# Side-chain swaps in a nanobody against a DUF370 protein

The target was a DUF370 domain-containing protein from Eubacteriales.

Target sequence: MILHIGAREMVFLKDIVAIIRYEGLSQSKDGKSYLGELKAQNHLVDISGGRPSSLVVLKDGRCYLSAISAPTLLHRYEEGGLLDGDEQL

Starting nanobody, numbered sequentially rather than by an antibody scheme: QVQLVESGGGLVQAGGSLRLSCAASGITFSIDEMAWYRQDPGKQRALVARIYTDGAANYDDSVKGRFTISRDNAKNTVHLQMNSLKPEDTAVYYCNAFIARTLEDYWGQGTQVTVSS

Predicted complex (target, then binder):
């Protein structure tokens, strides 16, 4: 099962640790520190085109900034992944 | 089979507007991303704008505030409203559809946009 996270990127559902609203992170002291640490470690991949809406956190510590909203991605995650309900791969 | 058909290109004076349209047919799965690319002579295709099923959109910096991408999910159509056109916007514009389920990319034949001064 895969989740499309934008910019032609897919991740396996099993590898996802968290899906977080970017606005919440970017506005808190702890969230800013966390984002800064990810950048310093080269663990932050921006696929949002500079307009992040969500952060997708993976098991291996890598994170994607996505233009797709966290509510949308969470809904897809809770539905079991790839969107048309027909994913059986 | 899958077809993407662009329309709306043409010749327009600087400062004018065009609306590009693209209809996708023959697609059996949801289209996760629809986009417009441009190609300048002797260069590779470059992303102009991209839109997801939830309406989130990304734009190249050179077109922000002038171009607006939109889509109709039910009709599998995408539009590019191009305002305040400049001669440097002259290019062939290509419609693109990406289907995440199959990892497939589909392209239109392109539509010429020419902006005269």
């Amino acid at each position: 099962m895969i989740l499309h996270i934008g910019a032609r990127e897919m991740v396996f559902l099993k590898d996802i640790v968290a899906i977080i609203r970017y606005e919440g992170l970017s506005q808190s002291k702890d969230g800013k520190s966390y984002l800064g640490e990810l950048k310093a470690q080269n663990h932050l991949v921006d696929i949002s085109g500079g307009r992040p809406s969500s952060l997708v956190v993976l098991k291996d510590g890598r994170c994607y900034l996505s233009a797709i909203s966290a509510p949308t991605l969470l809904h897809r995650y809770e539905e079991g992944g790839l969107l048309d309900g027909d994913e059986q791969l | 089979q899958v077809q993407l058909v662009e329309s709306g290109g043409g010749l327009v004076q600087a400062g004018g507007s065009l609306r590009l349209s693209c209809a996708a047919s023959g697609i059996t799965f949801s289209i996760d991303e629809m986009a417009w690319y441009r190609q300048d002579p002797g260069k590779q295709r470059a992303l102009v704008a991209r839109i997801y099923t939830d309406g989130a959109a990304n734009y190249d910096d050179s077109v922000k505030g002038r171009f607006t991408i939109s889509r109709d999910n039910a009709k599998n159509t995408v539009h590019l409203q191009m305002n305040s056109l400049k001669p440097e916007d002259t290019a062939v514009y290509y419609c693109n559809a990406f289907i995440a389920r199959t990892l497939e990319d589909y392209w239109g034949q392109g539509t010429q946009v020419t902006v005269s001064s």

Every structure and binding outcome described here was computed, and none came from measurement.

## 1. R50Y/R101Y

The first design replaced two nanobody arginines with tyrosine. R50 in CDR2 had rested against target A7, near the like-charged R8, while R101 in CDR3 had only grazed target L82 and E87.

This design was far less likely to bind, by the model, and was discarded. No reliable binding mode emerged. A rigid ring may have fitted poorly beside A7, but the paired swaps left the cause uncertain.

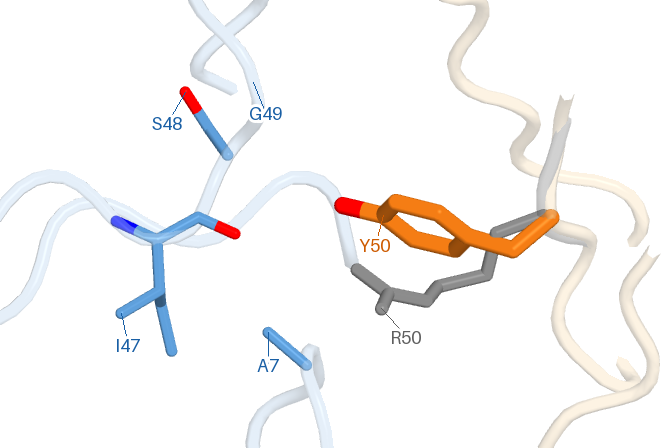
R50Y near target A7, I47, S48 and G49, with the old side chain in gray, the new one in orange and target residues in blue. Dashes in these pictures mark polar contacts in a single prediction; the text counts only contacts that most of the models share.

## 2. F29Y/A100S

Each of these swaps added a hydroxyl group. F29 in CDR1 had made no lasting target contact, whereas A100 in CDR3 had sat against target H4 and M10.

The predicted effect was negative, and the starting sequence remained the working design. The model could not place the variant with confidence. A polar serine may have suited the methionine contact less well than alanine, although F29Y could also have contributed.

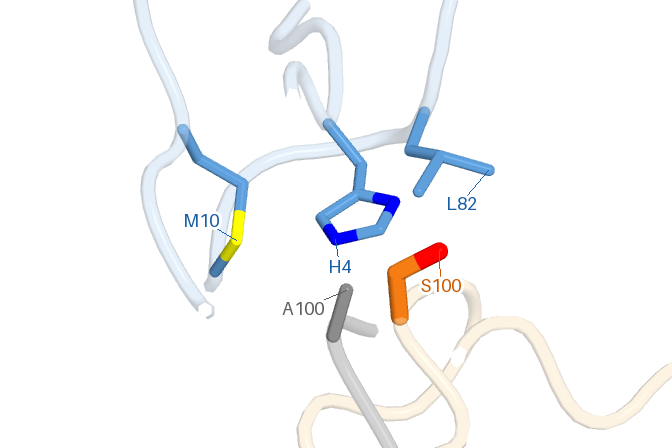
A100S beside target H4, M10 and L82.

## 3. F29M

Here F29, which had no regular partner on the target, alone became a flexible methionine.

Predicted binding was essentially unchanged, and the swap was not kept. M29 reached target D86, but a nonpolar chain probably gained little from touching a carboxylate.

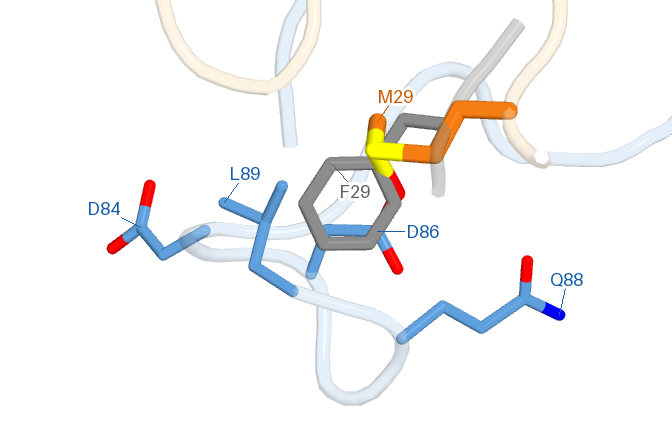
F29M with target D84, D86, Q88 and L89.

## 4. F98L

In CDR3, F98 had lain against target R8 and M10. Leucine kept the position hydrophobic while removing the ring.

The result was a poorer predicted binder, so F98 stayed. Its orientation on the target was uncertain. Aromatic faces interact well with both arginine and methionine, and the smaller, branched leucine probably could not reproduce that packing.

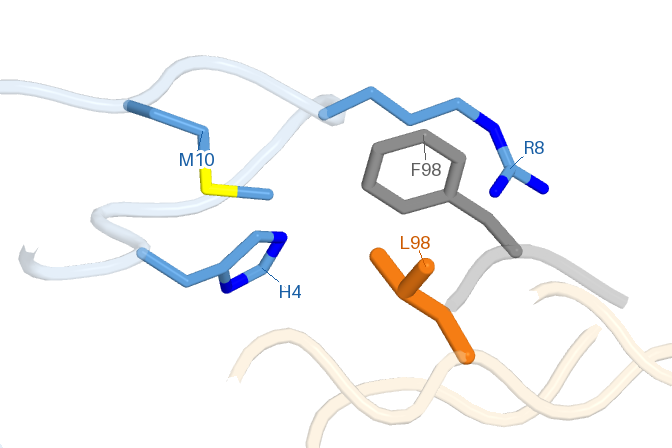
F98L beside target H4, R8 and M10.

## 5. E33D/T53S

Both swaps removed a carbon while preserving the polar group. E33 in CDR1 had nestled against target H4, A7 and R8, hydrogen-bonding to H4 and to the backbone of the other two. T53 in CDR2 had formed a hydrogen bond with target R76.

By the score, the design was greatly inferior, and it was set aside. No dependable complex was obtained. Aspartate may have been too short to reach the partners of E33, though a cost from losing the threonine methyl could not be excluded.

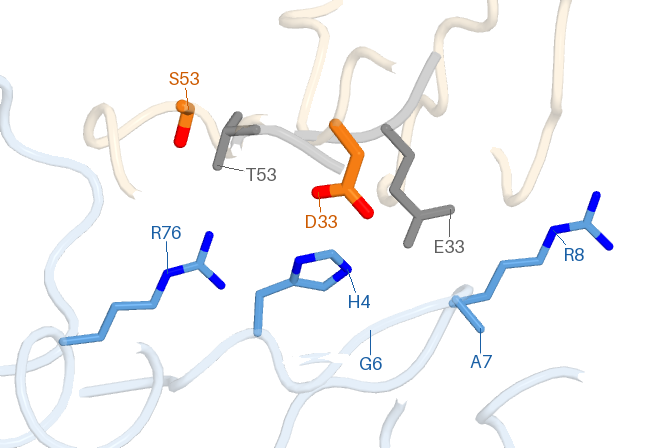
E33D/T53S with target H4, G6, A7, R8 and R76.

## 6. F98W/L103M

This design enlarged the ring at F98, which had touched target R8 and M10. It also put methionine in place of L103, another CDR3 residue resting on M10.

The pair made a better predicted binder and became the working design. W98 retained the old contacts and extended to target H4, while M103 stayed against M10. A broader aromatic face plausibly covered this patch more fully, in keeping with the loss seen for leucine, but neither swap was tested alone.

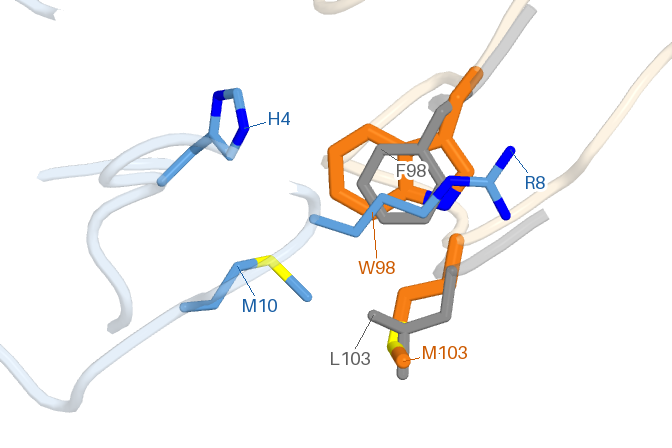
F98W/L103M against target H4, R8 and M10.

## 7. D54N

D54 in CDR2 had only brushed target I68, S69 and T72 in the working design. Asparagine preserved its size and removed its charge.

The predicted effect was strongly negative, and aspartate was retained. The model found no convincing arrangement for the complex. Such light contacts did not explain the loss, although the carboxylate may have stabilized CDR2 or complemented positive charge on the target.

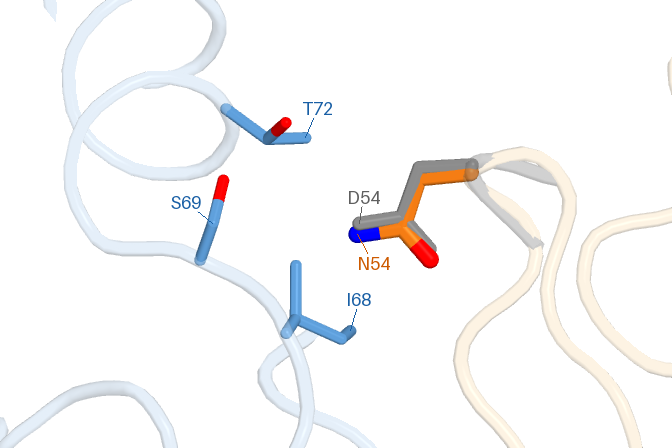
D54N near target I68, S69 and T72.

## 8. A56Y

The methyl group of A56 in CDR2 had touched target A67. Tyrosine introduced a large ring there.

The variant proved a much poorer predicted binder and was dropped. It could not be positioned reliably, perhaps because the space beside A67 was too narrow for the ring.

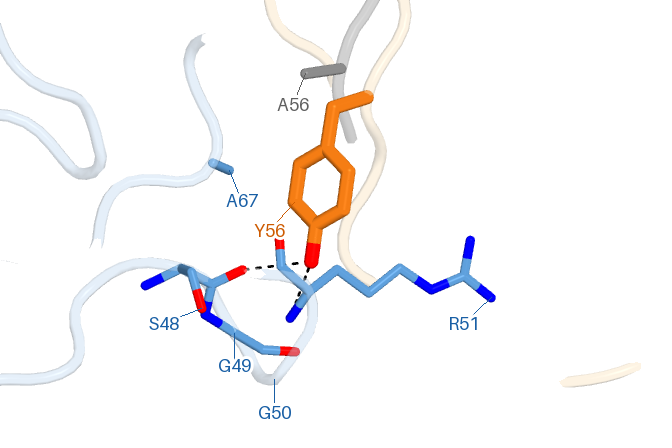
A56Y with target S48, G49, G50, R51 and A67.

## 9. E104R

This swap reversed the charge of E104, a CDR3 residue with no persistent target contact.

The design was about as likely to bind as the working design, by the model, and was not adopted. R104 also stayed clear of the target, which probably explained why its charge mattered so little.

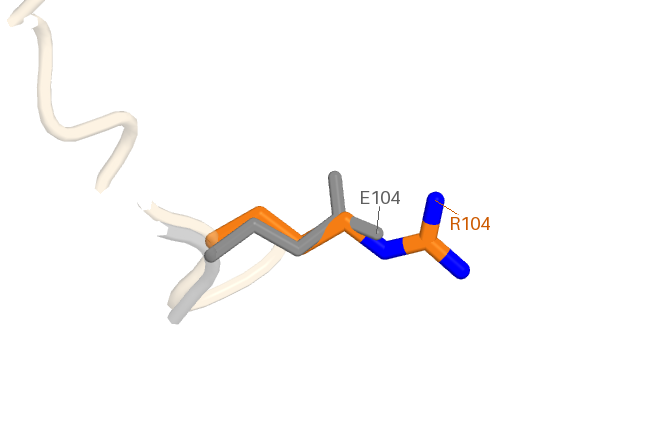
E104R, with no target residue close enough to be drawn.

## 10. R101K

R101, in marginal contact with target L82, was exchanged for lysine, preserving the positive charge.

The predicted effect was neutral, and the working design kept its arginine. K101 settled against L82, suggesting that either long side chain could serve at this edge of the site.

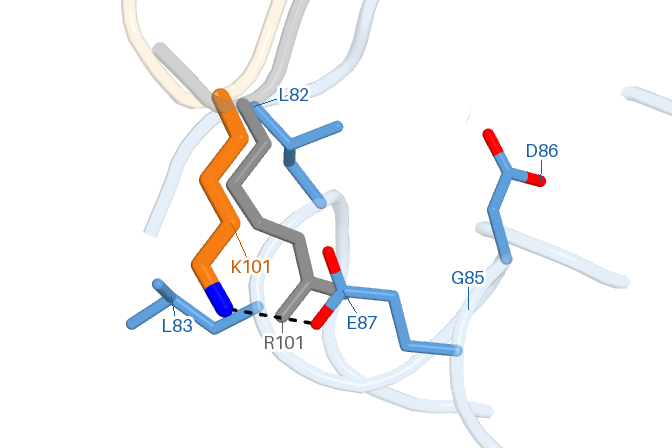
R101K near target L82, L83, G85, D86 and E87.

## 11. A100F

In the working design, A100 in CDR3 lay against target H4. Phenylalanine added a bulky hydrophobic ring.

The model rated this design much less likely to bind, so alanine stayed. No well-defined complex formed in the prediction. With W98 already against H4, there was probably little room for another ring.

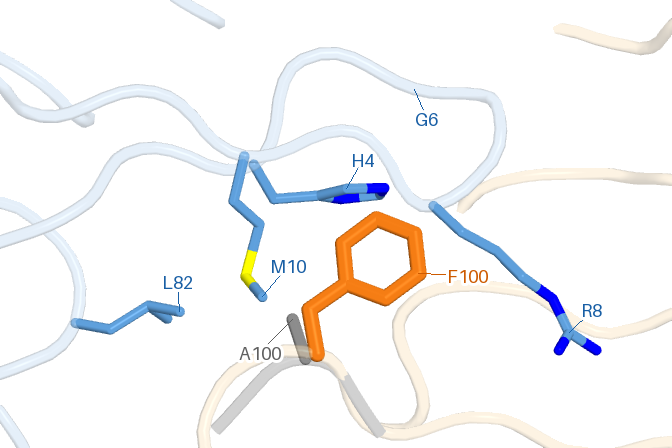
A100F among target H4, G6, R8, M10 and L82.

## 12. S30R

S30 in CDR1 had lacked any consistent contact with the target. Arginine gave the position a longer reach and a positive charge.

This design was superior by the score and took over as the working design. R30 lay against target R76 despite their like charges. Elsewhere, nanobody D54 gained a hydrogen bond to target S69, R101 closed onto target L82, and R50 no longer sat near target R8. Arginines can stack through their flat guanidinium groups, but the benefit may equally have come from these wider adjustments.

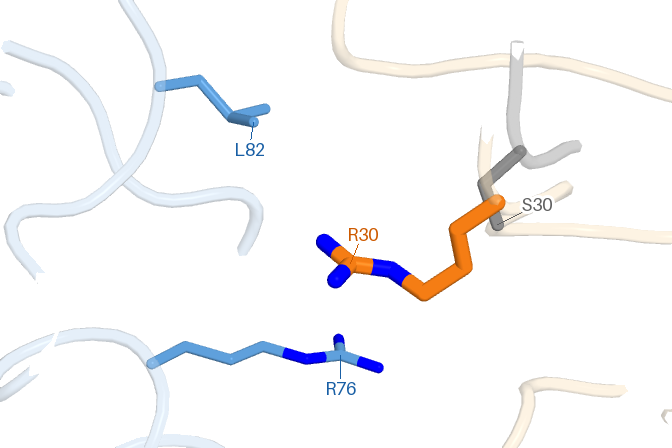
S30R with target R76 and L82.

## 13. A56N

A56, still resting on target A67, was changed to asparagine, a modestly larger polar residue.

The predicted effect was positive, and A56N was carried into the working design. N56 formed hydrogen bonds with target S53 and the backbone of A67, although nanobody R50 again approached target R8. The compact amide apparently reached polar partners that alanine could not use, without the bulk of tyrosine.

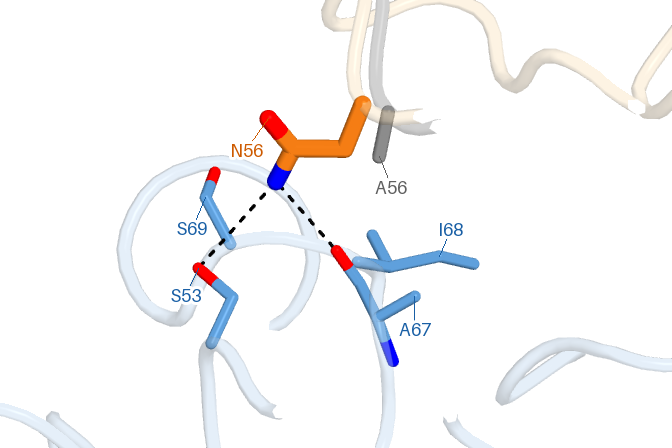
A56N beside target S53, A67, I68 and S69.

## 14. Y52M

Y52 in CDR2 had packed against target H4, G6, A67 and I68 and hydrogen-bonded to the backbone of A7. Methionine offered a flexible, nonpolar substitute.

The design was far inferior by the score and was not pursued. Its placement was unresolved. Methionine had neither a flat ring nor a hydroxyl, so it probably weakened the packing and forfeited the hydrogen bond together.

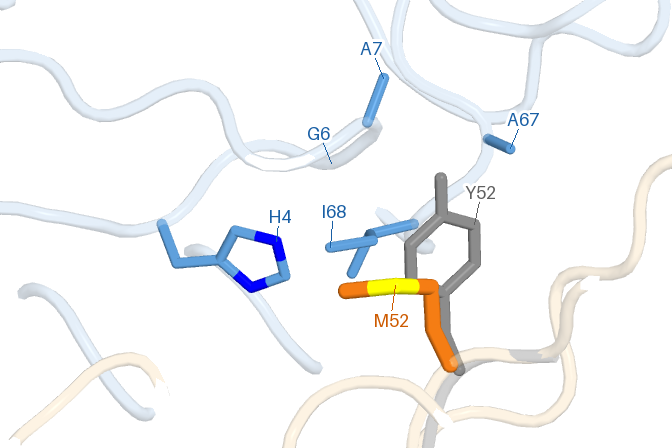
Y52M with target H4, G6, A7, A67 and I68.

## 15. Y52T/A100W

This design shortened Y52, with its contacts around target G6, A7 and I68, to threonine. It also enlarged A100, which had touched target H4 and M10, to tryptophan.

A much poorer predicted binder resulted, and the working design stood. The nanobody adopted a different binding mode, in which T52 had no stable target contact. W100 lay against target S26, K32, L35, G36, K39 and L44, with a backbone hydrogen bond to Y22. Losing the tyrosine and crowding position 100 may both have disfavored the original site, and the new contacts apparently did not compensate.

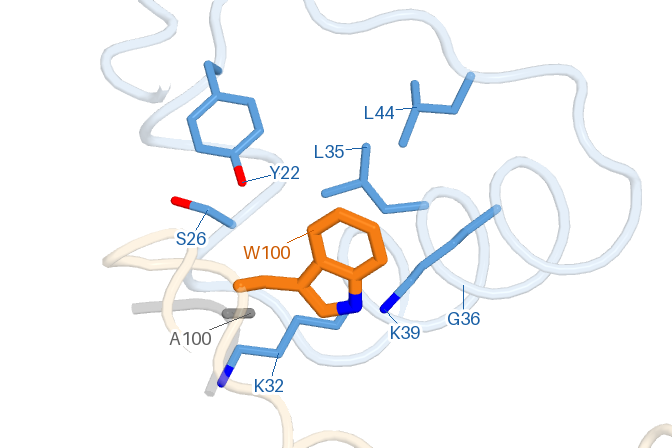
A100W with target Y22, S26, K32, L35, G36, K39 and L44.

## 16. Y52K

Lysine replaced Y52, putting a charged chain where the ring had met target H4, G6, A67 and I68 and bonded to the A7 backbone.

The predicted effect was again strongly negative, and tyrosine was kept. The model settled on no credible placement. Like methionine and threonine, lysine lacked the aromatic face this surface seemed to need, and burying its charge may have added a penalty.

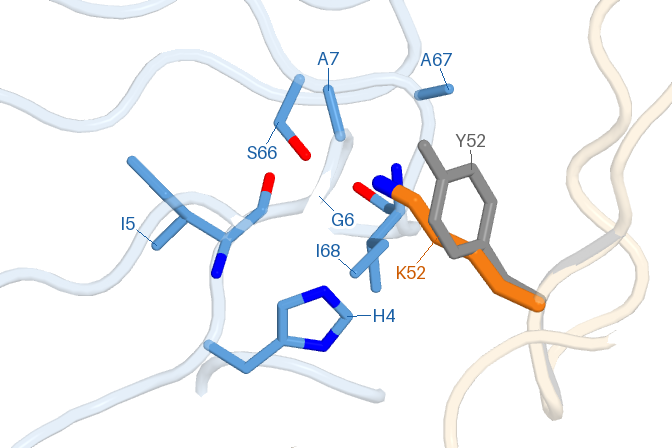
Y52K among target H4, I5, G6, A7, S66, A67 and I68.

## What the predictions favored

The best sequence was design 13, carrying S30R/A56N/F98W/L103M. It was a far better predicted binder than the starting nanobody, and its interface was modelled with confidence.

Final nanobody: QVQLVESGGGLVQAGGSLRLSCAASGITFRIDEMAWYRQDPGKQRALVARIYTDGNANYDDSVKGRFTISRDNAKNTVHLQMNSLKPEDTAVYYCNAWIARTMEDYWGQGTQVTVSS

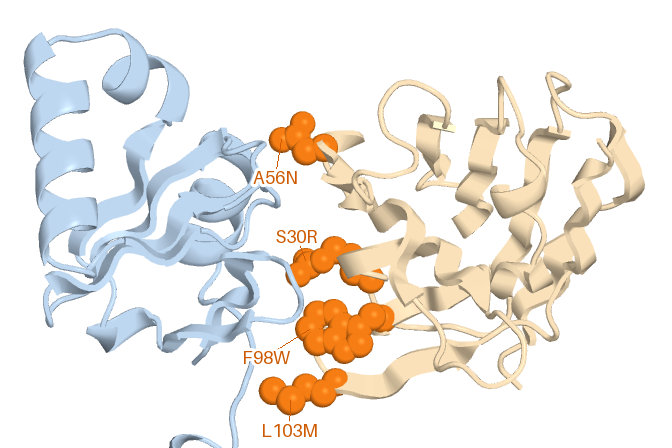
The whole final complex, with the target in pale blue, the nanobody in pale orange and side chains that differ from the start as orange spheres.

Around target H4, G6, A7, R8 and M10, the predictions favored aromatic packing supported by polar contacts. The nanobody supplied tyrosine at 52, a large ring at 98 and a small alanine at 100. Its E33 bonded to H4 and the target backbone, while N96 and D105 held R8 through a hydrogen bond and a salt bridge. M103 accompanied W98 but made no notable contact in the final complex.

Along target S48, S53 and A67 to S69, compact polar side chains were favored, namely nanobody D54, N56 and N58. Target R76 was met by a hydrogen bond from nanobody T53, a salt bridge from D32 and packing from R30. Positions 29, 101 and 104 tolerated the single swaps tried, without predicted gain.

The predictions argued against removing the rings at 52 or 98, adding bulky rings at 56 or 100, and neutralizing D54. Shortening E33 and replacing R50 also looked risky, although each was tested only alongside another swap.